# Editing a helical minibinder against an ArsR/SmtB transcription factor

A phenylalanine on a helix near the target's N-terminus is the landmark of this site, with a mix of nonpolar and charged side chains around it. The target is an ArsR/SmtB family transcription factor from Alphaproteobacteria, possibly just one domain of it. A 71-residue minibinder meets it with helices 1 and 3. All structures and outcomes here are computed, and none has been checked by experiment.

Target sequence: MPNQDAHVAKMFHAMGDATRLGVVERLARGPAPVGELFGAVSMTLPSFLQHLRLLEDCGIIQSEKVGRVRTCSLQPDGLSAAKSWIDVQRSAWASRLEALEDYVAEASRNDPGKDRHG

Starting design: DEDEKEIVKEILESMEPVLKNMKKSADDEIAEEIEEVLEEIKEILENYNKKAALKVFDKAVDLMEKYIFNN

The two are predicted to dock like this:
Amino acid sequence: MPNQDAHVAKMFHAMGDATRLGVVERLARGPAPVGELFGAVSMTLPSFLQHLRLLEDCGIIQSEKVGRVRTCSLQPDGLSAAKSWIDVQRSAWASRLEALEDYVAEASRNDPGKDRHG
Amino acid sequence: DEDEKEIVKEILESMEPVLKNMKKSADDEIAEEIEEVLEEIKEILENYNKKAALKVFDKAVDLMEKYIFNN
């Protein structure tokens, strides 16, 4: 079973770094080649590529060859995993409330006095 | 549930650095809104409430979409 909780946590961990957030913000304006992204930071190329790999691994960005240049872009559904996670939690909460209602209804049938309040 | 509580708290904790970095580049009004969410997260991490946690999570995601993705 896919672990959506760990995926969402990993996604936010990846964006929690100033360098990686800066990359995401730049790519929100459109795709960019790796060389342009690297030119905007003050670190070694291996360190920078590791940052890009973290973002790719959690599905925040993607990269592809455009001619001879490797170009990064945002995944179009950026935070959709986080929004889906919220929906799953809300559905689970609603299901627990429904089960409680069934339990209360069953208890009321066995003891009508409990139902006089509502 | 203890397992559910730990998972929700872990996800909320993971959002704190993102919000802190967003705040550094935000204007005063937006920075104040972010700080408010950060304080709500801190409170939930100390005194867990699932309903409040989901509300704060939703607010945090909306802020991130608005100011990171410019949507």
């Amino acid at each position: 079973m896919p672990n959506q909780d760990a995926h969402v946590a990993k996604m936010f961990h990846a964006m929690g770094d100033a360098t990686r957030l800066g990359v995401v913000e730049r790519l929100a304006r459109g795709p960019a080649p790796v060389g342009e992204l690297f030119g905007a930071v003050s670190m070694t190329l291996p360190s920078f590529l590791q940052h890009l790999r973290l973002l790719e691994d959690c599905g925040i960005i993607q990269s592809e060859k455009v001619g001879r240049v490797r170009t990064c872009s945002l995944q179009p559904d950026g935070l959709s995993a986080a929004k889906s996670w919220i929906d799953v939690q809300r559905s689970a909460w609603a299901s627990r409330l429904e089960a409680l209602e069934d339990y209360v209804a069953e208890a009321s049938r066995n003891d009508p006095g409990k139902d006089r309040h509502g | 549930d203890e397992d559910e509580k730990e998972i929700v708290k872990e996800i909320l904790e993971s959002m704190e650095p993102v919000l802190k970095n967003m705040k550094k580049s935000a204007d005063d009004e937006i920075a104040e809104e972010i700080e408010e969410v950060l304080e709500e997260i801190k409170e939930i991490l100390e005194n867990y409430n699932k309903k409040a946690a989901l509300k704060v999570f939703d607010k945090a995601v909306d802020l991130m979409e608005k100011y990171i993705f410019n949507n």

Each trial edits the parent, the best design so far, and is compared with it. Target residues are always labelled as such, and all others belong to the binder.

## Trial 1: I11A, V18R, F57I, D58A

On helix 1, I11 touches target V8, A9, F12 and W85, and V18 touches target M15. On helix 3, F57 contacts target V8, F12, A82, W85 and I86, while D58 pairs with target R90. The variant is predicted to bind far worse and has no reliable pose. Lost nonpolar packing is a plausible cause, though no single edit can be blamed.

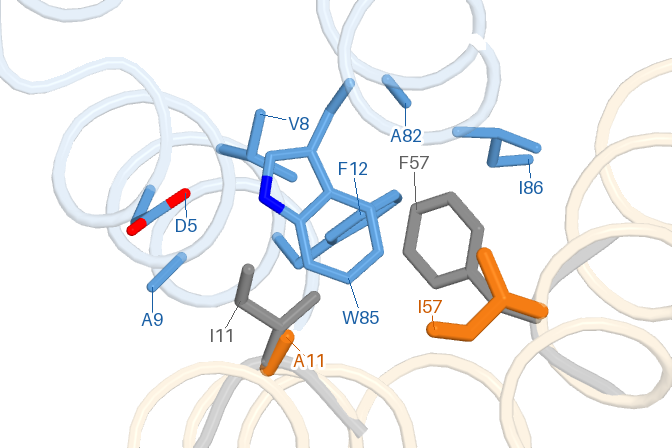
I11A and F57I overlaid on the parent's pose near target F12, W85 and I86, with old side chains gray, new ones orange and target residues blue. Throughout, dashed lines are the polar contacts of just the one model drawn; the text goes by what most predictions agree on, which may be fewer bonds.

## Trial 2: E65L

E65, on helix 3, lies against target L79 and forms a salt bridge with target K83. The calculation disfavors leucine here. L65 still touches target L79 but cannot pair with the lysine, and V61 and F69 lose contact with target L79. D58 picks up target K83, apparently without making up the loss.

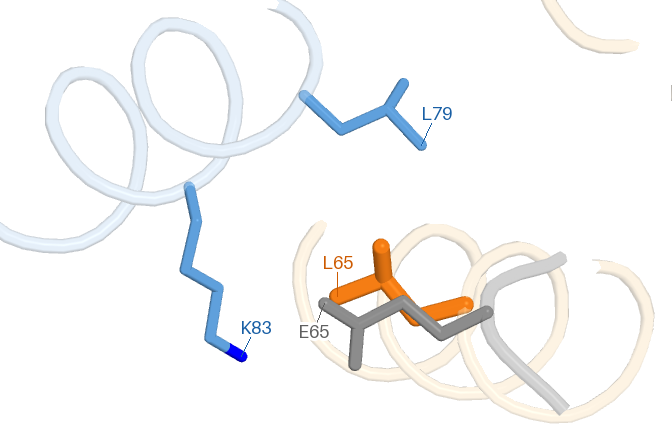
E65L beside target L79 and K83.

## Trial 3: S14I, N21K

Along helix 1, S14 touches target H13, and N21 hydrogen-bonds to the backbone of target G16 while contacting target A18 and L21. The pair of edits is strongly disfavored by the calculation, and no dependable pose emerges. Losing the asparagine's backbone bond may matter, but so may the branched isoleucine.

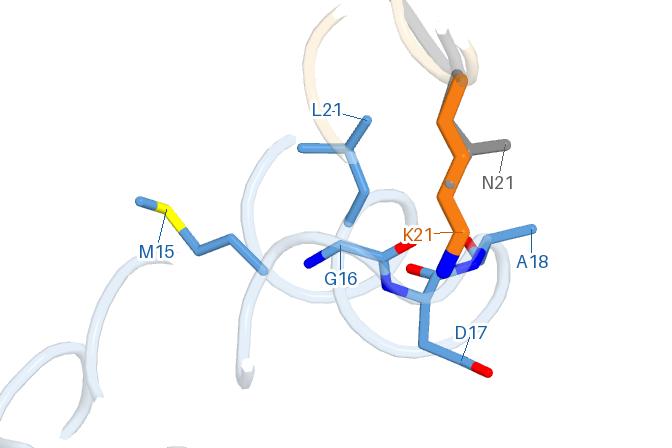
N21K overlaid on the parent's pose near target G16, A18 and L21.

## Trial 4: I7S

Early in helix 1, I7 rests against target D5. With serine, the design is predicted to bind better. S7 keeps the contact and adds a hydrogen bond, so a hydroxyl probably suits the carboxylate better than a hydrocarbon does. The gain comes even though E4 loses its salt bridge with target R96 and V61 loses contact with target L79 and K83. I7S is carried forward.

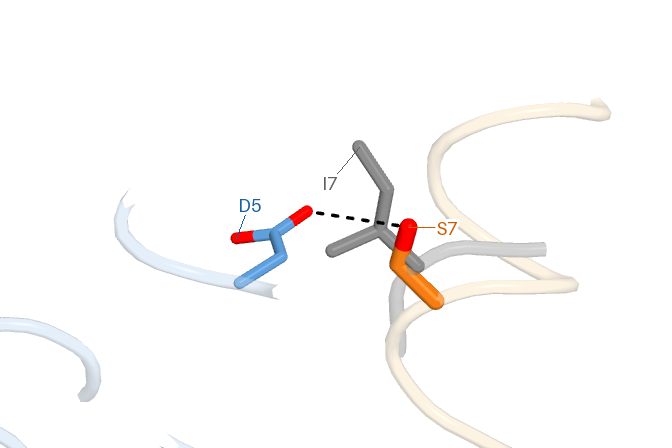
I7S beside target D5.

## Trial 5: E4R, S7Q, N21E, N71L

S7 and N21 hydrogen-bond to target D5 and G16, respectively. E4 only grazes target Q89, as N71 in the terminal loop does target A28. Predicted binding is far worse. Q7 and E21 still touch target D5 and A18, but both hydrogen bonds are gone, and R4 and L71 add no steady contact. The missing bonds are the likeliest cause: glutamate, for one, has no donor to offer a backbone carbonyl.

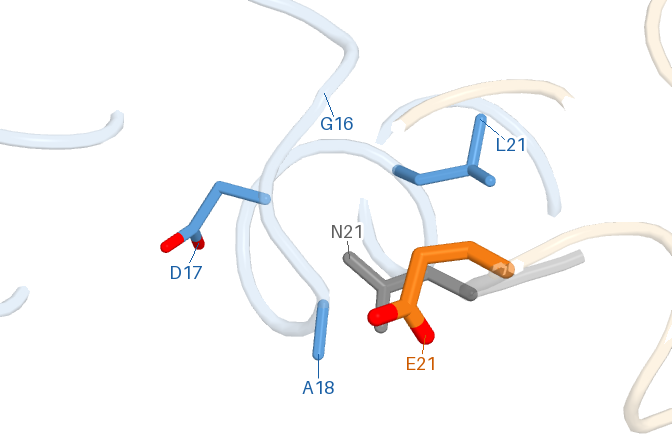
N21E near target G16, D17, A18 and L21.

## Trial 6: V8I, I11Q, E65D, F69Y

V8 touches target W85, and I11 sits among target D5, V8, A9, F12 and W85. E65 pairs with target K83, and F69 contacts target M15, V24, L74, G78 and L79. The calculation strongly disfavors this set and cannot place the binder with confidence. Q11 and Y69 both bring polar groups to largely nonpolar surfaces, which may be costly, though neither is tested alone.

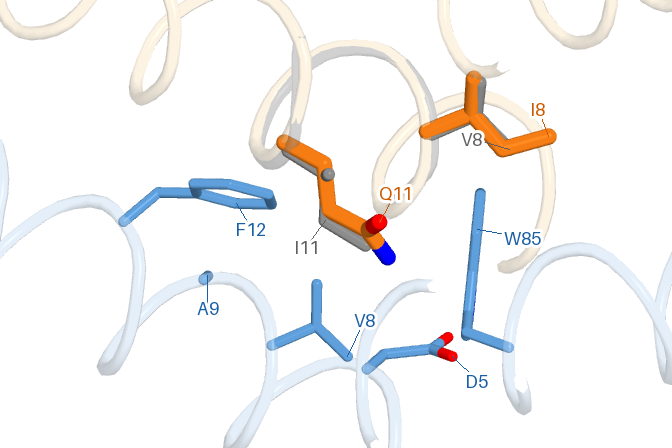
I11Q and V8I overlaid on the parent's pose near target V8, F12 and W85.

## Trial 7: M15L

Binder M15, midway along helix 1, lies against target F12. The leucine variant is predicted to bind worse. L15 keeps that contact, while S14 loses target H13 and M64 gains target L79. These shifts do not clearly explain the result, although unbranched methionine may fit the ring more easily.

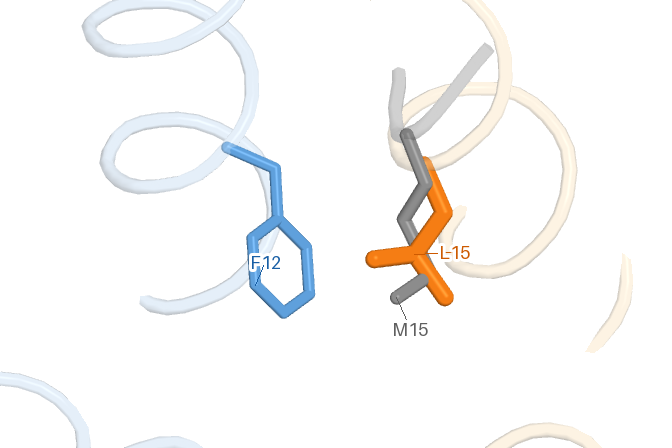
M15L beside target F12.

## Trial 8: S25K, K50E, D58T, I68V

S25, on helix 1, just brushes target E25. On helix 3, K50 hydrogen-bonds to target Q89 but sits near the like charge of target R96, D58 pairs with target R90, and I68 touches target V24. The calculation favors the combination.

K25 now forms a salt bridge with target E25, and E50 forms one with target R96 while touching target W93. T58 holds target R90 through a hydrogen bond, and V68 contacts target L21, V24 and E25. Better charge matching is a reasonable explanation, but the credit belongs to the group. All four edits are carried forward.

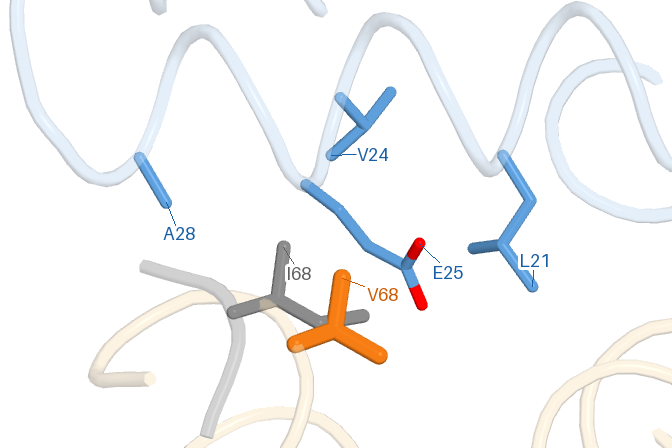
I68V among target L21, V24, E25 and A28.

## Trial 9: V68L

Near the end of helix 3, V68 meets target L21, V24 and E25. Leucine is disfavored by the calculation. L68 trades target L21 for target A28 and makes a backbone hydrogen bond to target R29, and Y67 bonds to target E25. However, F69 loses target M15 and V24, and N21 loses target A18. The longer side chain seems to gain peripheral contacts at the expense of its neighbours' packing.

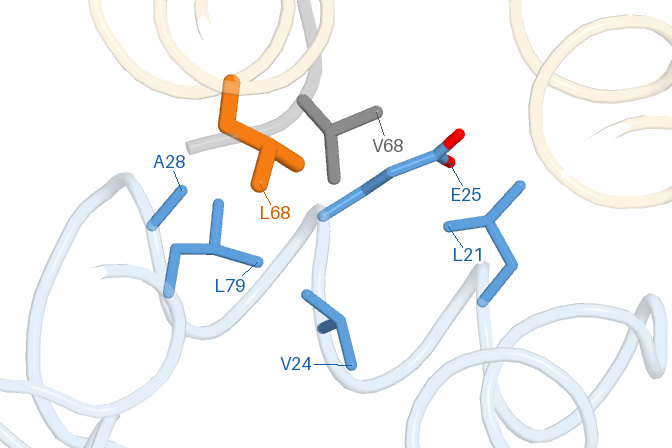
V68L among target L21, V24, E25 and A28.

## Trial 10: S7L, V61D

S7 hydrogen-bonds to target D5, and V61, on helix 3, touches target I86. This variant is predicted to bind far worse, with no trustworthy pose. Each edit looks like a chemical mismatch, putting a hydrocarbon beside a carboxylate and a charge beside a hydrocarbon, and either could be responsible.

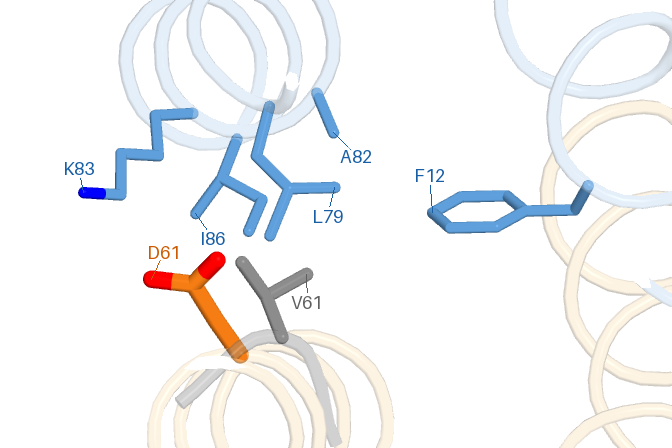
V61D overlaid on the parent's pose near target L79, K83 and I86.

## Trial 11: M15T, P17T

Binder M15 touches target F12, and P17 rests on target G16. The two threonines are heavily disfavored by the calculation. Both keep those contacts, yet S7 loses its bond to target D5 and I11 loses target F12, while L54 gains target I86. Helix 1 may be seated less well, which would fit the earlier cost of replacing this methionine.

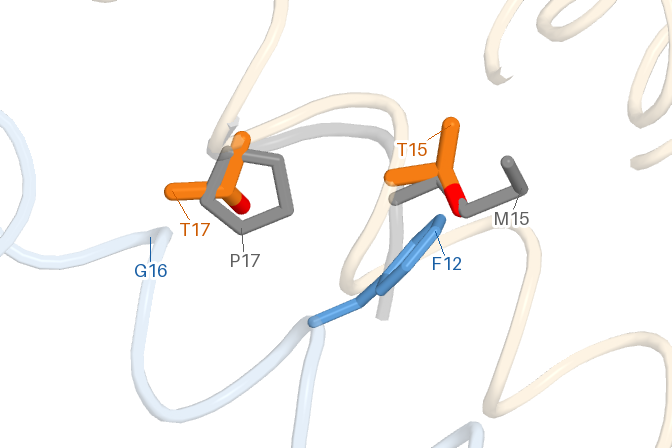
P17T and M15T beside target G16 and F12.

## Trial 12: S7P, E10S, N21S, V61F

S7 and N21 supply hydrogen bonds to target D5 and G16, E10 skims target A9, and V61 touches target I86. Binding is predicted to be far worse, and the pose is uncertain. Proline could distort helix 1, S21 may be too short to bond, and F61 may crowd the interface. These possibilities cannot be separated.

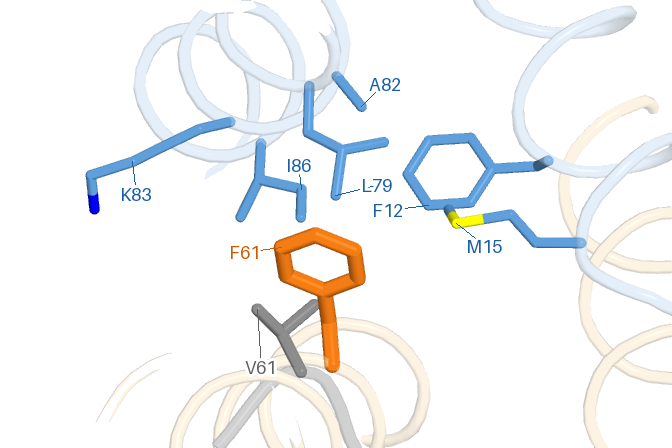
V61F near target F12, L79, K83 and I86.

## Trial 13: F69V

F69, at the end of helix 3, contacts target M15, V24, L74 and L79. This one edit is strongly disfavored by the calculation and leaves no credible pose. Valine is also nonpolar, so the likely problem is size: it cannot span the patch that the ring covers.

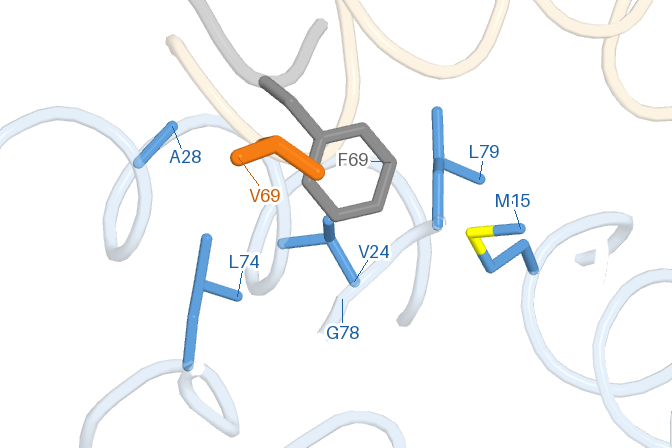
F69V overlaid on the parent's pose near target M15, V24, L74 and L79.

## Trial 14: S7G, N71I

S7 bonds to target D5, while N71 makes only fleeting contact with target R29. The variant is predicted to bind far worse. Neither new residue holds a steady contact, and T58 no longer packs against target R90. Glycine is the likelier cause, since it removes the hydroxyl and tends to loosen helices, but I71 may contribute.

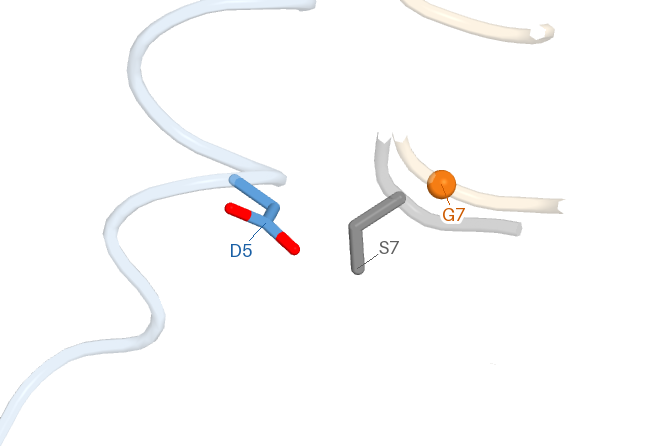
S7G beside target D5.

## Trial 15: V18S

V18, on helix 1, sits against target F12 and M15. The calculation strongly disfavors serine and finds no convincing pose. A small polar side chain probably leaves this nonpolar surface poorly covered.

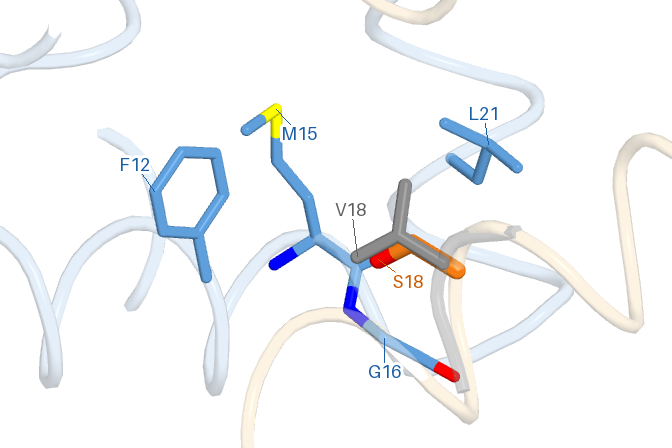
V18S overlaid on the parent's pose near target F12, M15, G16 and L21.

## Trial 16: S14R, L54V, V61A, M64Q

S14 touches target A9, F12 and H13. Along helix 3, L54, V61 and M64 touch target Q89, I86 and F12, respectively. Predicted binding is far worse, and the binder cannot be reliably placed. The helix 3 edits all reduce nonpolar surface, which may be enough to explain this whatever R14 does.

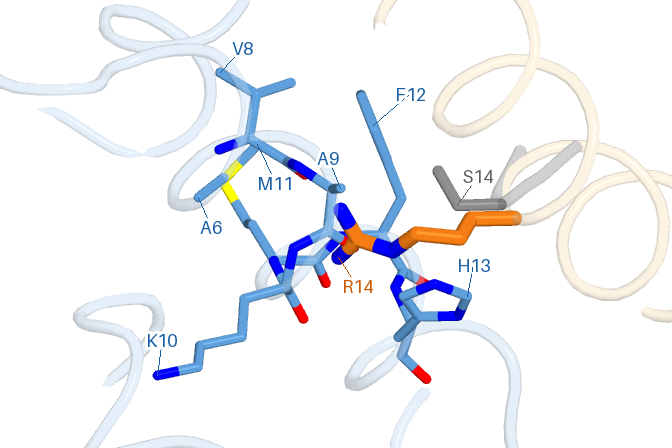
S14R overlaid on the parent's pose near target A9, F12 and H13.

## Trial 17: S14N, F57M

S14 contacts target A9, F12 and H13, and F57 lies against target W85 and I86. The edited design is predicted to bind better. N14 adds a hydrogen bond to the backbone of target A9 while still touching target F12 and H13, and M57 keeps both of the ring's partners. I11, V18 and T58 lose some packing. The new bond or methionine's flexibility could explain the gain. Both edits are carried forward.

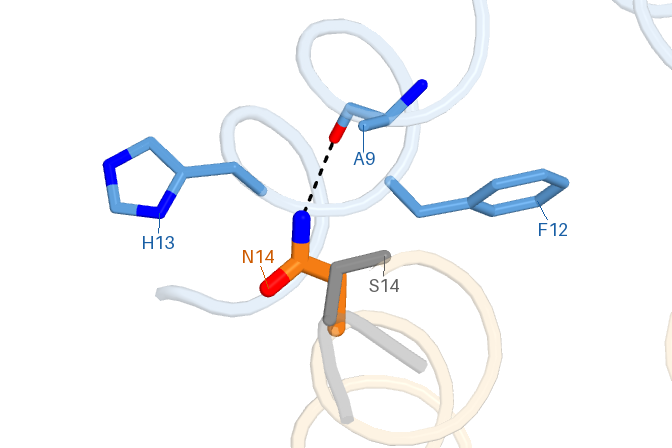
S14N beside target A9, F12 and H13.

## Trial 18: E10Q, M57L

E10 touches target A9, and M57 touches target W85 and I86. The calculation rates the variant about level with the parent, which is retained. Q10 has no steady contact, L57 keeps both partners, and L54 gains target W93. Leucine seems an adequate substitute here, unless the two edits offset each other.

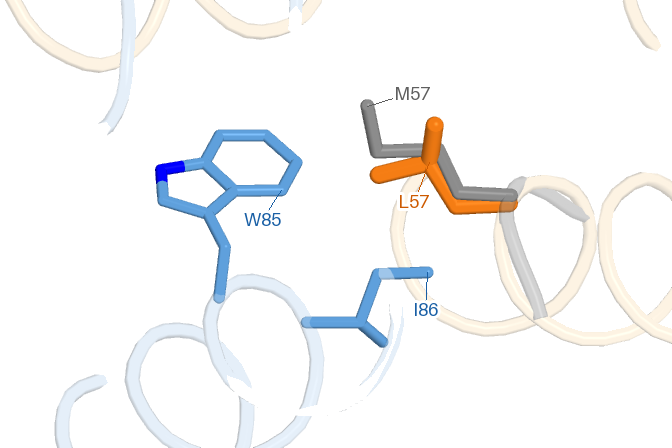
M57L beside target W85 and I86.

## Trial 19: E4K, N14Y, P17S, K51E

E4 has no steady contact, N14 bonds to the backbone of target A9, P17 rests on target G16, and K51 touches target W93. Predicted binding is essentially unchanged, so the parent stays. K4 gains a salt bridge with target D5 and a hydrogen bond to target Q89. Y14 packs against target A9, F12 and H13 without the backbone bond, S17 only grazes target G16, and E51 keeps target W93. Gains and losses may cancel.

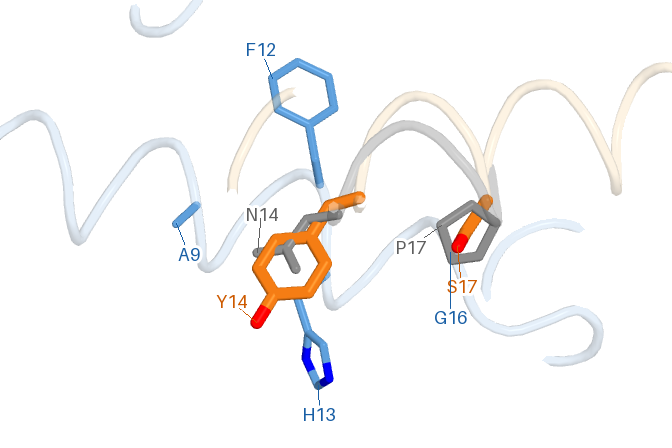
N14Y and P17S near target A9, F12, H13 and G16.

## The final design

The best design comes from trial 17 and carries I7S, S14N, S25K, K50E, F57M, D58T and I68V. It is predicted to bind far better than the starting design, and its interface is modelled with confidence.

Final design: DEDEKESVKEILENMEPVLKNMKKKADDEIAEEIEEVLEEIKEILENYNEKAALKVMTKAVDLMEKYVFNN

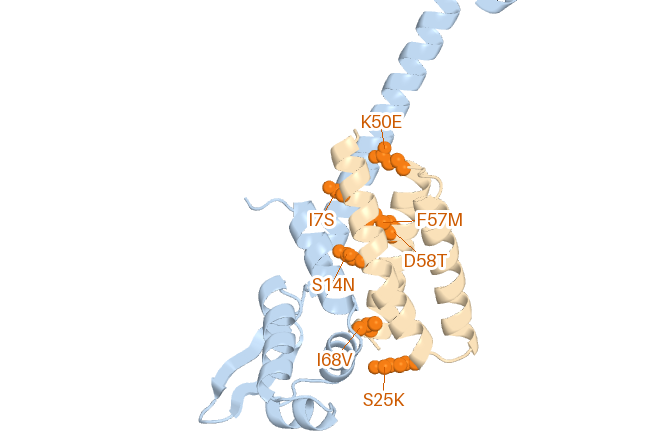
The whole final complex, with the target pale blue, the binder pale orange and side chains that differ from the start as orange spheres.

## What this target wants from a binder

The predictions favor a nonpolar core. Binder I11, M15 and M64 surround target F12, V18 covers target M15, and F69 spans target M15, V24, I60, L74 and L79. Single edits support a large ring at 69, a nonpolar side chain at 18, methionine over leucine at 15, and valine over leucine at 68. Methionine or leucine serves at 57, against target W85 and I86. The case for keeping I11, V61 and M64 rests only on combined edits.

Around that core, the predictions favor matched polar partners, most clearly S7 for target D5 and E65 for target K83. Evidence from grouped edits also supports N21 for the backbone of target G16, K25 for target E25, E50 for target R96 and T58 for target R90. Position 14 accepts asparagine and, alongside other edits, tyrosine.

The calculation argues against shrinking core side chains or making them polar, against giving up the polar contacts at 7, 21 and 65, and against added bulk at 68 that disturbs the packing of F69.